# An antibody against Immunity protein 35, swap by swap

The surface this antibody covers on Immunity protein 35, from Chryseobacterium, is a stretch of strands and neighboring loops bearing hydrophobic, small polar and basic side chains. The structures and outcomes here are all computed predictions rather than measured results.

Target sequence: MNYTQKEILEKAKIILKDLQAKYYNEKNIKGASFEKEKSIHGNENKKLPCWTVLINEPVFNSSIFLYISDEDAEPIYIRSKHKTSEIIKNSDGTYIRK

Starting antibody Fv: VH: QVQLQESGPGLVKPSETLSLTCTVSGFPISDADWHWVRQAPGKGLEWLGVIYKDGDAYYNTPFTSRLTISVDTSKNQFSLKLSSVTAADTAVYYCAREEGDYFPHWGQGTLVTVSS VL: EIVLTQSPDFQSVTPKEKVTITCRASQSVFDLLHWYQQKPDQSPKLLIKHATELESGIPSRFSGSGSGTDFTLTINSLEAEDAATYYCQQDDFDTATFGQGTKLEIK

Predicted complex (target, then binder):
Amino acid sequence: MNYTQKEILEKAKIILKDLQAKYYNEKNIKGASFEKEKSIHGNENKKLPCWTVLINEPVFNSSIFLYISDEDAEPIYIRSKHKTSEIIKNSDGTYIRK
Amino acid sequence: QVQLQESGPGLVKPSETLSLTCTVSGFPISDADWHWVRQAPGKGLEWLGVIYKDGDAYYNTPFTSRLTISVDTSKNQFSLKLSSVTAADTAVYYCAREEGDYFPHWGQGTLVTVSS
Amino acid sequence: EIVLTQSPDFQSVTPKEKVTITCRASQSVFDLLHWYQQKPDQSPKLLIKHATELESGIPSRFSGSGSGTDFTLTINSLEAEDAATYYCQQDDFDTATFGQGTKLEIK
């Protein structure tokens, strides 16, 4: 485990500010949980140390999971119940959905 | 008031296909996600799979090769087909409506016995 | 896959007693854990959602607590009608899973 929960939650704020923009609310971030060997959605052969960040989505009364690699504290994908979106870093350094 | 009712044959021969239908009343089937759960006699609950409101279905890993879940919006029904059944598939089968990530509405269940 | 392990598997209890049932998740499910009651020959009935939220119509003697990996269902002042099997459940958007069940029997 290369990062602390506190470090991951601070990184999640940065990522979510980019992804959610004016709808961003820090209070919707509920916590983060570490998994040593997380299977990557859509690639069952790839496993890595990963943080799962739980975000509340009050508009749909549902949950959103943000996955951050413990290898470099960079986001992998964000997942709601019906949709998974890969996250990439734009040329200006902002995070966007692919 | 939402009501779910399972229907289908109570007896299925080994190697054949188990086919069940859940009839939904009091709620449009296109507005929710629908699940199948089973319970072998004397055993716990086992989740089988879901069909989402967009029509995509997802199955528990042991069942991916044998299970098909489908919806018929004109009849307000969704169905389960489980191929190549054995005695291990003997169970009470429940349909359930999901709300968020939990199941507030269940059918009454139907026993399916797999026997020669 | 997230495994839910309940304790105890079986408990014989006296009416009016306080009963505690636990559910342990193999990894954090945050507060996304739900409790069901199942009486013989009946379908499961939702009691508690999101670890602590009592479902409408469920008696206030039922309560839930916990977060992360350790969760508790409590029945204050058990009634005879509470004889049933109790299940915890989670859904991580890959698989819904249930605990193995806890059977309560009334003396």

HC and LC mark the antibody's heavy and light chains, each numbered sequentially.

## Step 1: HC glycine 100 to leucine, LC phenylalanine 30 to valine, LC phenylalanine 93 to isoleucine

The HC Gly100 backbone hydrogen-bonds to target Lys81. LC Phe30 covers target Gly31, Ala32, Ser33, Thr52 and Leu54, while LC Phe93 lies against target Ser63, Phe65, Ser80 and Lys81. What happens when all three become branched and aliphatic?

The variant is expected to be a far weaker binder, with no reliable pose. Smaller side chains may not replace the two broad rings.

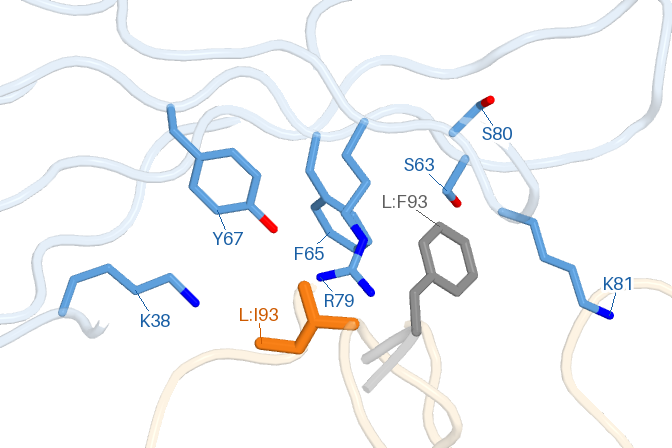
LC phenylalanine 93 to isoleucine, overlaid on the earlier pose near target Phe65 and Lys81, with the old side chain gray, the new orange and target residues blue. Here and below, any dashes link polar atoms that lie close in one sampled model; only those that persist from model to model count as bonds in the text.

## Step 2: HC aspartate 33 to glycine, LC phenylalanine 30 to tyrosine, LC phenylalanine 93 to tryptophan

HC Asp33 forms a salt bridge with target Lys81 and a hydrogen bond with target His82. What if it goes while both LC packing rings grow?

The calculation strongly disfavors this and cannot place the antibody confidently. Lost charge pairing or crowding could be responsible.

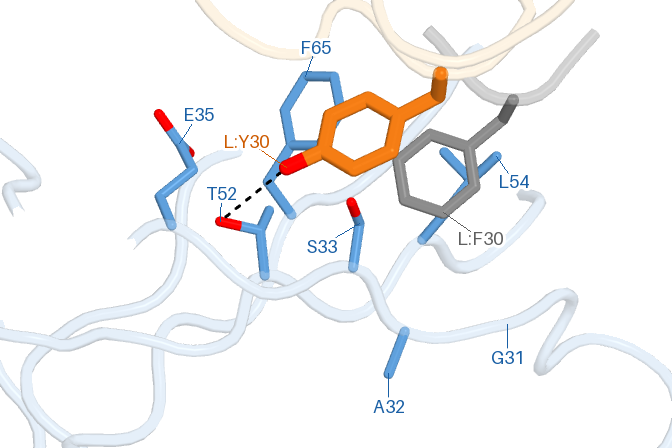
LC phenylalanine 30 to tyrosine, beside target Ser33, Thr52 and Leu54.

## Step 3: LC aspartate 92 to isoleucine, phenylalanine 93 to arginine, aspartate 94 to asparagine

LC Asp92 grazes target Phe65 and Arg79. That target arginine also hydrogen-bonds to the LC Phe93 backbone and pairs with LC Asp94. How does a more positive loop fare?

It is predicted to impair binding severely. No dependable pose emerges, but repulsion from target Arg79 and Lys81 is plausible.

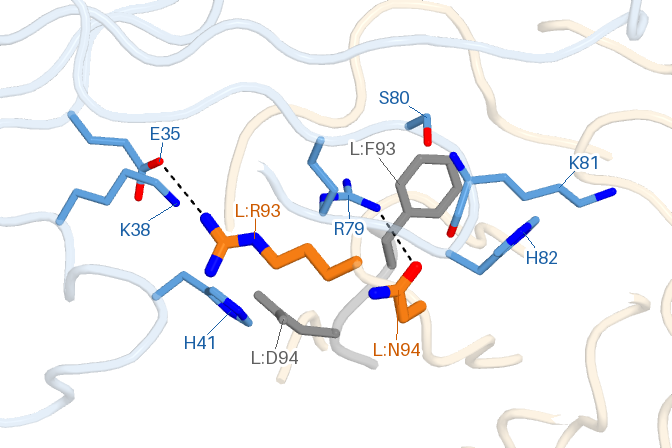
LC phenylalanine 93 to arginine and aspartate 94 to asparagine, near target Arg79 and Lys81.

## Step 4: HC tyrosine 52 to arginine, HC glutamate 98 to tyrosine, LC aspartate 31 to proline

HC Tyr52 brushes target Lys81 and His82, HC Glu98 packs and pairs with that lysine, and LC Asp31 skims target Leu54. What does replacing them do?

A much weaker binder is expected, its placement uncertain. Removing an acid and adding a base beside the lysine may contribute.

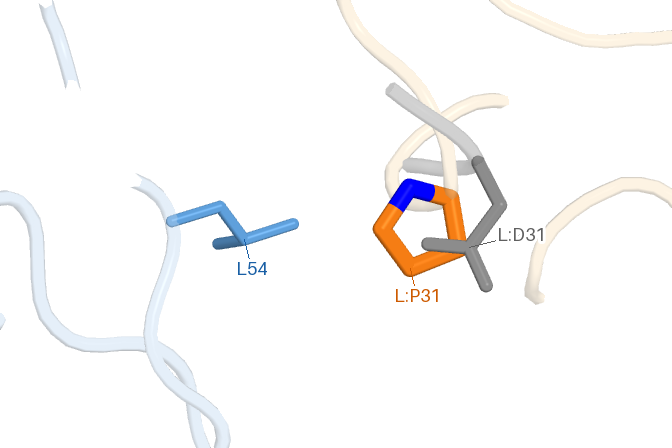
LC aspartate 31 to proline, overlaid on the earlier pose near target Leu54.

## Step 5: HC glycine 100 to histidine, LC phenylalanine 93 to aspartate, LC aspartate 94 to tyrosine

HC Gly100 and LC Phe93 meet target Lys81, and LC Asp94 meets target Arg79. Can ring and acid trade places, with a histidine added?

The combination is heavily disfavored by the calculation and yields no trustworthy pose. Ring and acid may each need their own position.

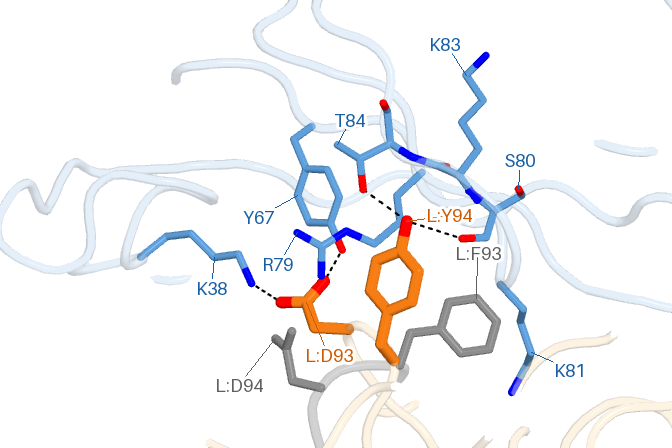
LC phenylalanine 93 to aspartate and aspartate 94 to tyrosine, near target Arg79 and Lys81.

## Step 6: LC leucine 32 to tyrosine

LC Leu32 rests on target Leu54 and Phe65. Does an aromatic ring suit this hydrophobic patch?

This swap alone is predicted to impair binding greatly, leaving the pose unresolved. Tyrosine is perhaps too bulky or polar here.

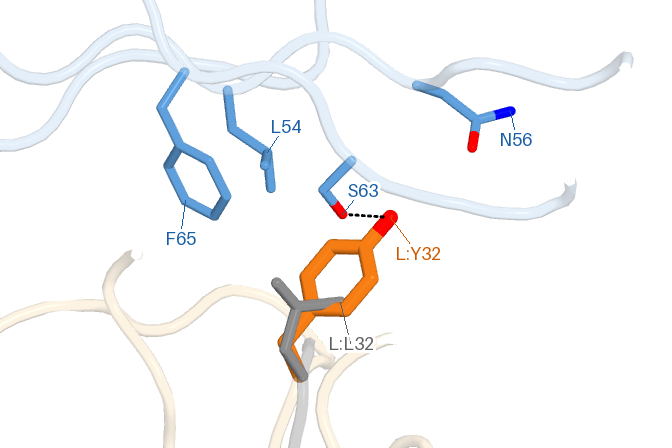
LC leucine 32 to tyrosine, beside target Leu54 and Phe65.

## Step 7: HC aspartate 54 to glutamate

HC Asp54, in CDR-H2, has no steady target contact. Does one more methylene matter?

The variant is expected to be a stronger binder and replaces the start as the best design so far. HC Glu54 packs against target His82 and hydrogen-bonds to it, probably thanks to its longer reach.

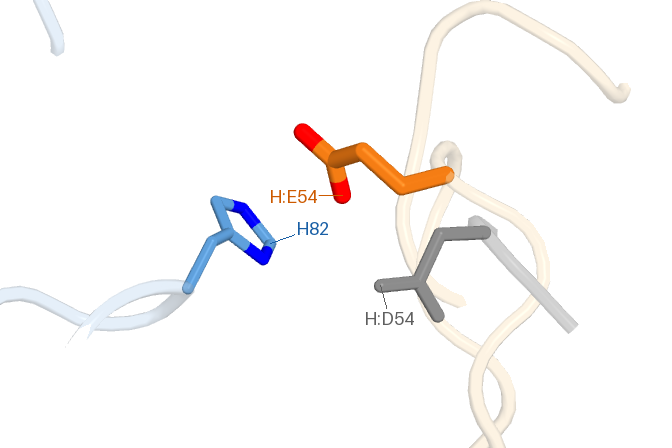
HC aspartate 54 to glutamate, near target His82.

## Step 8: LC aspartate 94 to glycine

LC Asp94, in CDR-L3, forms the salt bridge to target Arg79. What follows from deleting its side chain?

Predicted binding falls sharply, and no convincing pose remains. The salt bridge probably matters, though glycine may also loosen the loop.

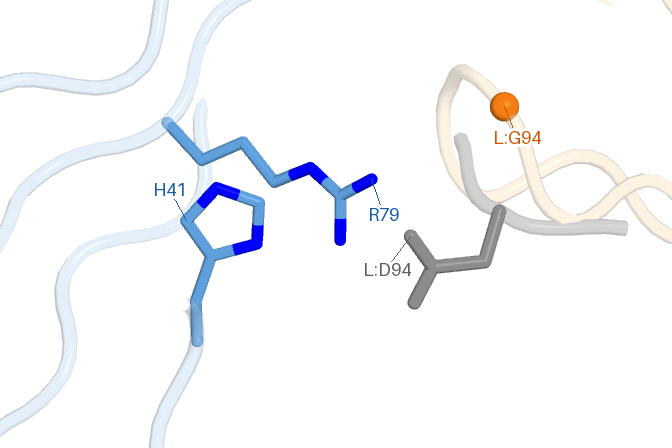
LC aspartate 94 to glycine, near target His41 and Arg79.

## Step 9: HC aspartate 33 to serine, LC phenylalanine 30 to glutamate, LC aspartate 94 to tryptophan

The two aspartates pair with target Lys81 and Arg79, and LC Phe30 lies across the target's strands. How does redistributing charge and bulk work out?

The calculation strongly disfavors it, without settling on a pose. Losing both acids and the phenylalanine's packing is a likely cause.

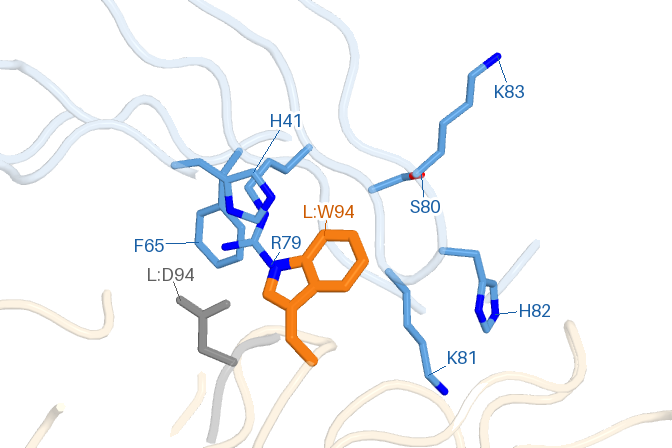
LC aspartate 94 to tryptophan, overlaid on the earlier pose near target Arg79 and Lys81.

## Step 10: HC serine 30 to threonine, glutamate 98 to aspartate, glycine 100 to serine

HC Ser30 makes no lasting contact, while HC Glu98 and the HC Gly100 backbone hold target Lys81. What do three modest swaps bring?

Together they are predicted to improve binding, and all carry forward. HC Asp98 keeps the salt bridge, and HC Thr30 stays uninvolved. HC Ser100 keeps the backbone bond and adds packing against target Ser62, which may help, though no swap is isolated.

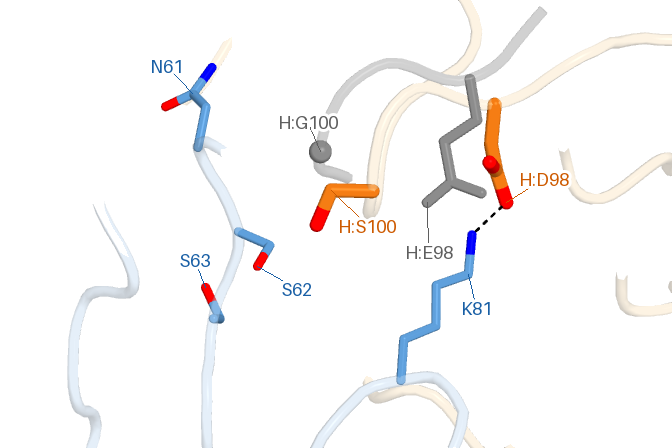
HC glycine 100 to serine and glutamate 98 to aspartate, near target Ser62 and Lys81.

## Step 11: HC serine 100 to leucine

HC Ser100, in CDR-H3, touches target Ser62 and Lys81. What about a larger, hydrophobic residue?

A weaker binder than the best design so far is expected. Leucine packs against both target residues, but HC Asp33 loses its packing on target Lys81, and LC Phe93 on target Ser63. The bulk may shift its neighbors in this setting.

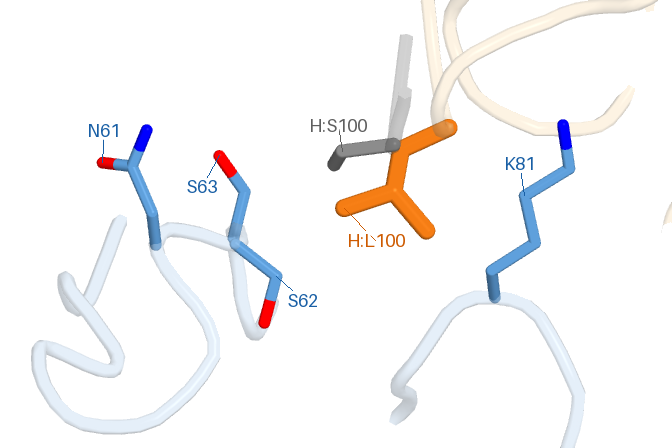
HC serine 100 to leucine, near target Ser62 and Lys81.

## Step 12: LC aspartate 31 to serine

LC Asp31 only skims target Leu54. Does a small neutral residue change anything?

The swap is disfavored by the calculation, and LC Ser31 makes no steady contact. LC Phe93 gains packing on target Arg79, while HC Asp33 and Ser100 lose theirs on target Lys81 and Ser62. Local contacts do not explain these shifts.

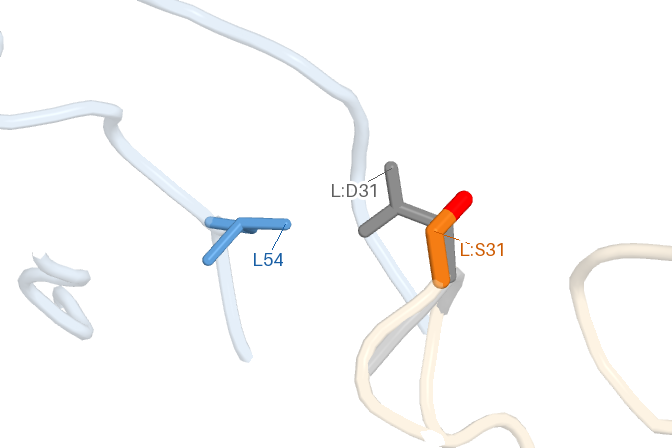
LC aspartate 31 to serine, near target Leu54.

## Step 13: HC aspartate 98 to serine, LC phenylalanine 93 to glycine, LC aspartate 94 to serine

These residues supply salt bridges to target Lys81 and Arg79 and a ring against target Phe65. What if all three shrink?

The result is expected to be a far weaker binder, with no credible pose. It presumably gives up too much packing and charge pairing.

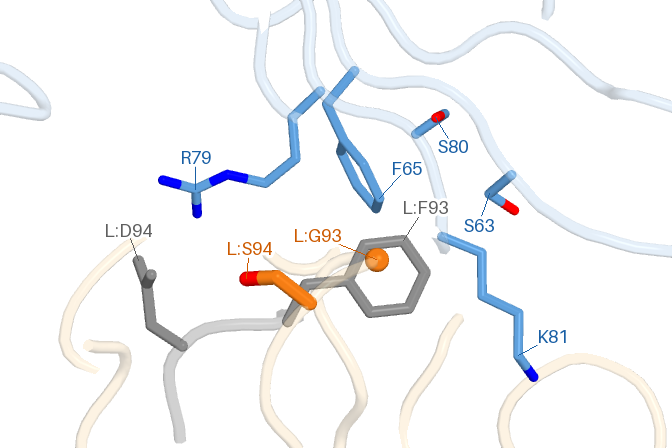
LC phenylalanine 93 to glycine and aspartate 94 to serine, near target Phe65 and Arg79.

## Step 14: HC aspartate 33 to serine, LC aspartate 31 to tryptophan, LC leucine 32 to histidine

HC Asp33 engages target Lys81 and His82, LC Asp31 grazes target Leu54, and LC Leu32 meets target Phe65. How do a serine and two rings compare?

They are predicted to impair binding severely, and the pose is uncertain. A lost salt bridge or a disturbed hydrophobic patch could explain it.

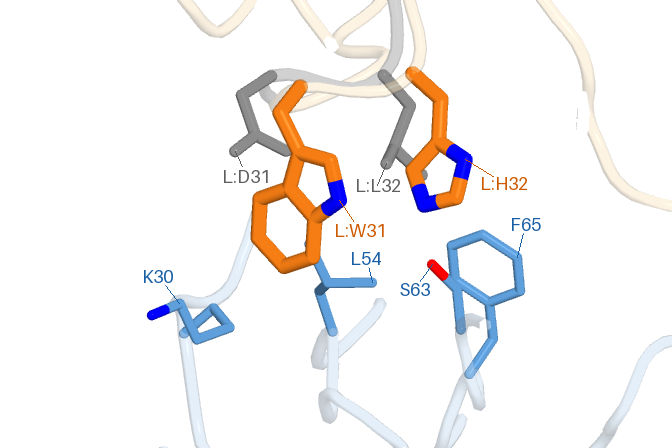
LC aspartate 31 to tryptophan and leucine 32 to histidine, overlaid on the earlier pose near target Leu54 and Phe65.

## Step 15: HC tyrosine 52 to serine, glutamate 54 to aspartate, aspartate 98 to glutamine

HC Tyr52 and Glu54 now lean on target His82, and HC Asp98 pairs with target Lys81. What comes of shortening two and neutralizing the third?

The calculation disfavors the set. Both shortened residues largely let go of the histidine, and HC Gln98 offers the lysine packing and a hydrogen bond instead of a salt bridge. HC Ser100 moves from target Ser62 to Asn61, and LC Phe93 loses its backbone bond to target Arg79. The losses apparently outweigh the gains.

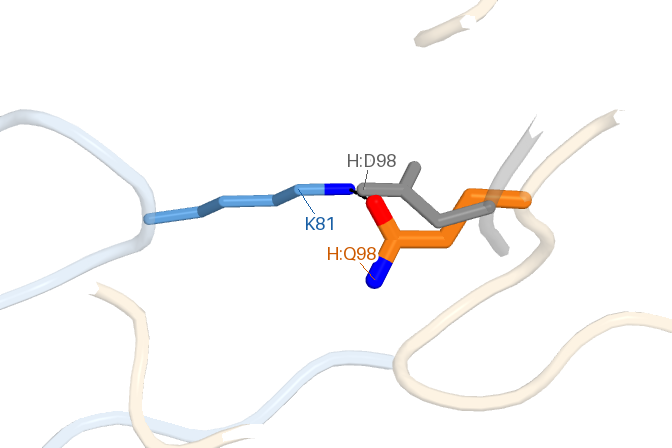
HC aspartate 98 to glutamine, near target Lys81.

## Step 16: HC aspartate 98 to glutamate, HC serine 100 to leucine, LC alanine 96 to valine

HC Asp98 pairs with target Lys81, HC Ser100 touches target Ser62, and LC Ala96 has no steady contact. What if all three grow?

The trio is predicted to improve binding and is kept. HC Glu98 adds packing to its salt bridge, HC Leu100 spans target Asn61 and Ser62, and LC Val96 stays off the target. Since leucine alone is disfavored in step 11, its value seems to depend on one or both companions.

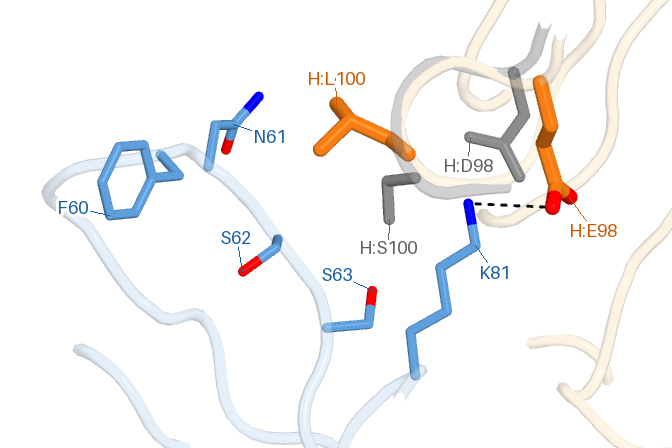
HC serine 100 to leucine and aspartate 98 to glutamate, near target Asn61, Ser62 and Lys81.

## Step 17: LC phenylalanine 30 to leucine, phenylalanine 93 to tyrosine, aspartate 94 to tyrosine

Both LC phenylalanines now touch target Phe65, and LC Asp94 still pairs with target Arg79. How do a leucine and two tyrosines fare?

They are strongly disfavored by the calculation, which finds no firm pose. Judging from step 8, losing the acid might be enough.

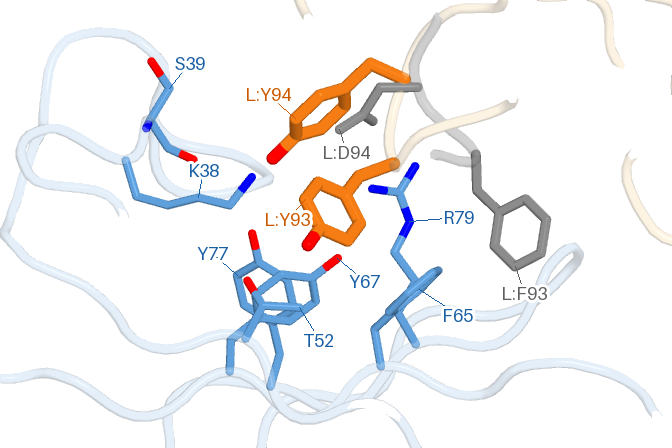
LC phenylalanine 93 to tyrosine and aspartate 94 to tyrosine, overlaid on the earlier pose near target Phe65 and Arg79.

## What this target wants

The best design overall comes from step 16: VH: QVQLQESGPGLVKPSETLSLTCTVSGFPITDADWHWVRQAPGKGLEWLGVIYKEGDAYYNTPFTSRLTISVDTSKNQFSLKLSSVTAADTAVYYCAREELDYFPHWGQGTLVTVSS VL: EIVLTQSPDFQSVTPKEKVTITCRASQSVFDLLHWYQQKPDQSPKLLIKHATELESGIPSRFSGSGSGTDFTLTINSLEAEDAATYYCQQDDFDTVTFGQGTKLEIK

It carries HC serine 30 to threonine, aspartate 54 to glutamate and glycine 100 to leucine, plus LC alanine 96 to valine. It is expected to be a far stronger binder than the start, with moderate confidence in its modelled interface.

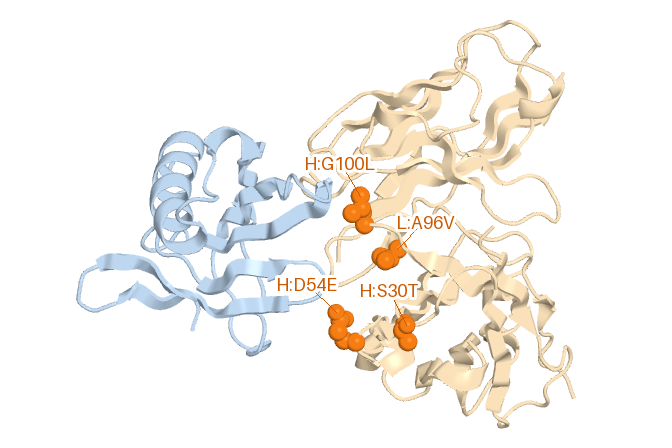
The final complex, target pale blue and antibody pale orange, with side chains differing from the start as orange spheres.

The predictions favor acids facing the target's bases: LC Asp94 at target Arg79, and HC Asp33 plus an acid at HC 98 around target Lys81. They favor glutamate's reach at HC 54, which joins HC Tyr52 at target His82. At HC 100, the backbone bonds to target Lys81, and the preferred side chain appears to depend on its neighbors.

Across the strands, the predictions favor hydrophobic packing by LC Phe30, Leu32 and Phe93, although neither phenylalanine is swapped alone. They argue against removing the salt-bridging acids, placing tyrosine at LC 32, or assuming that a lightly touching residue such as LC Asp31 is free to change.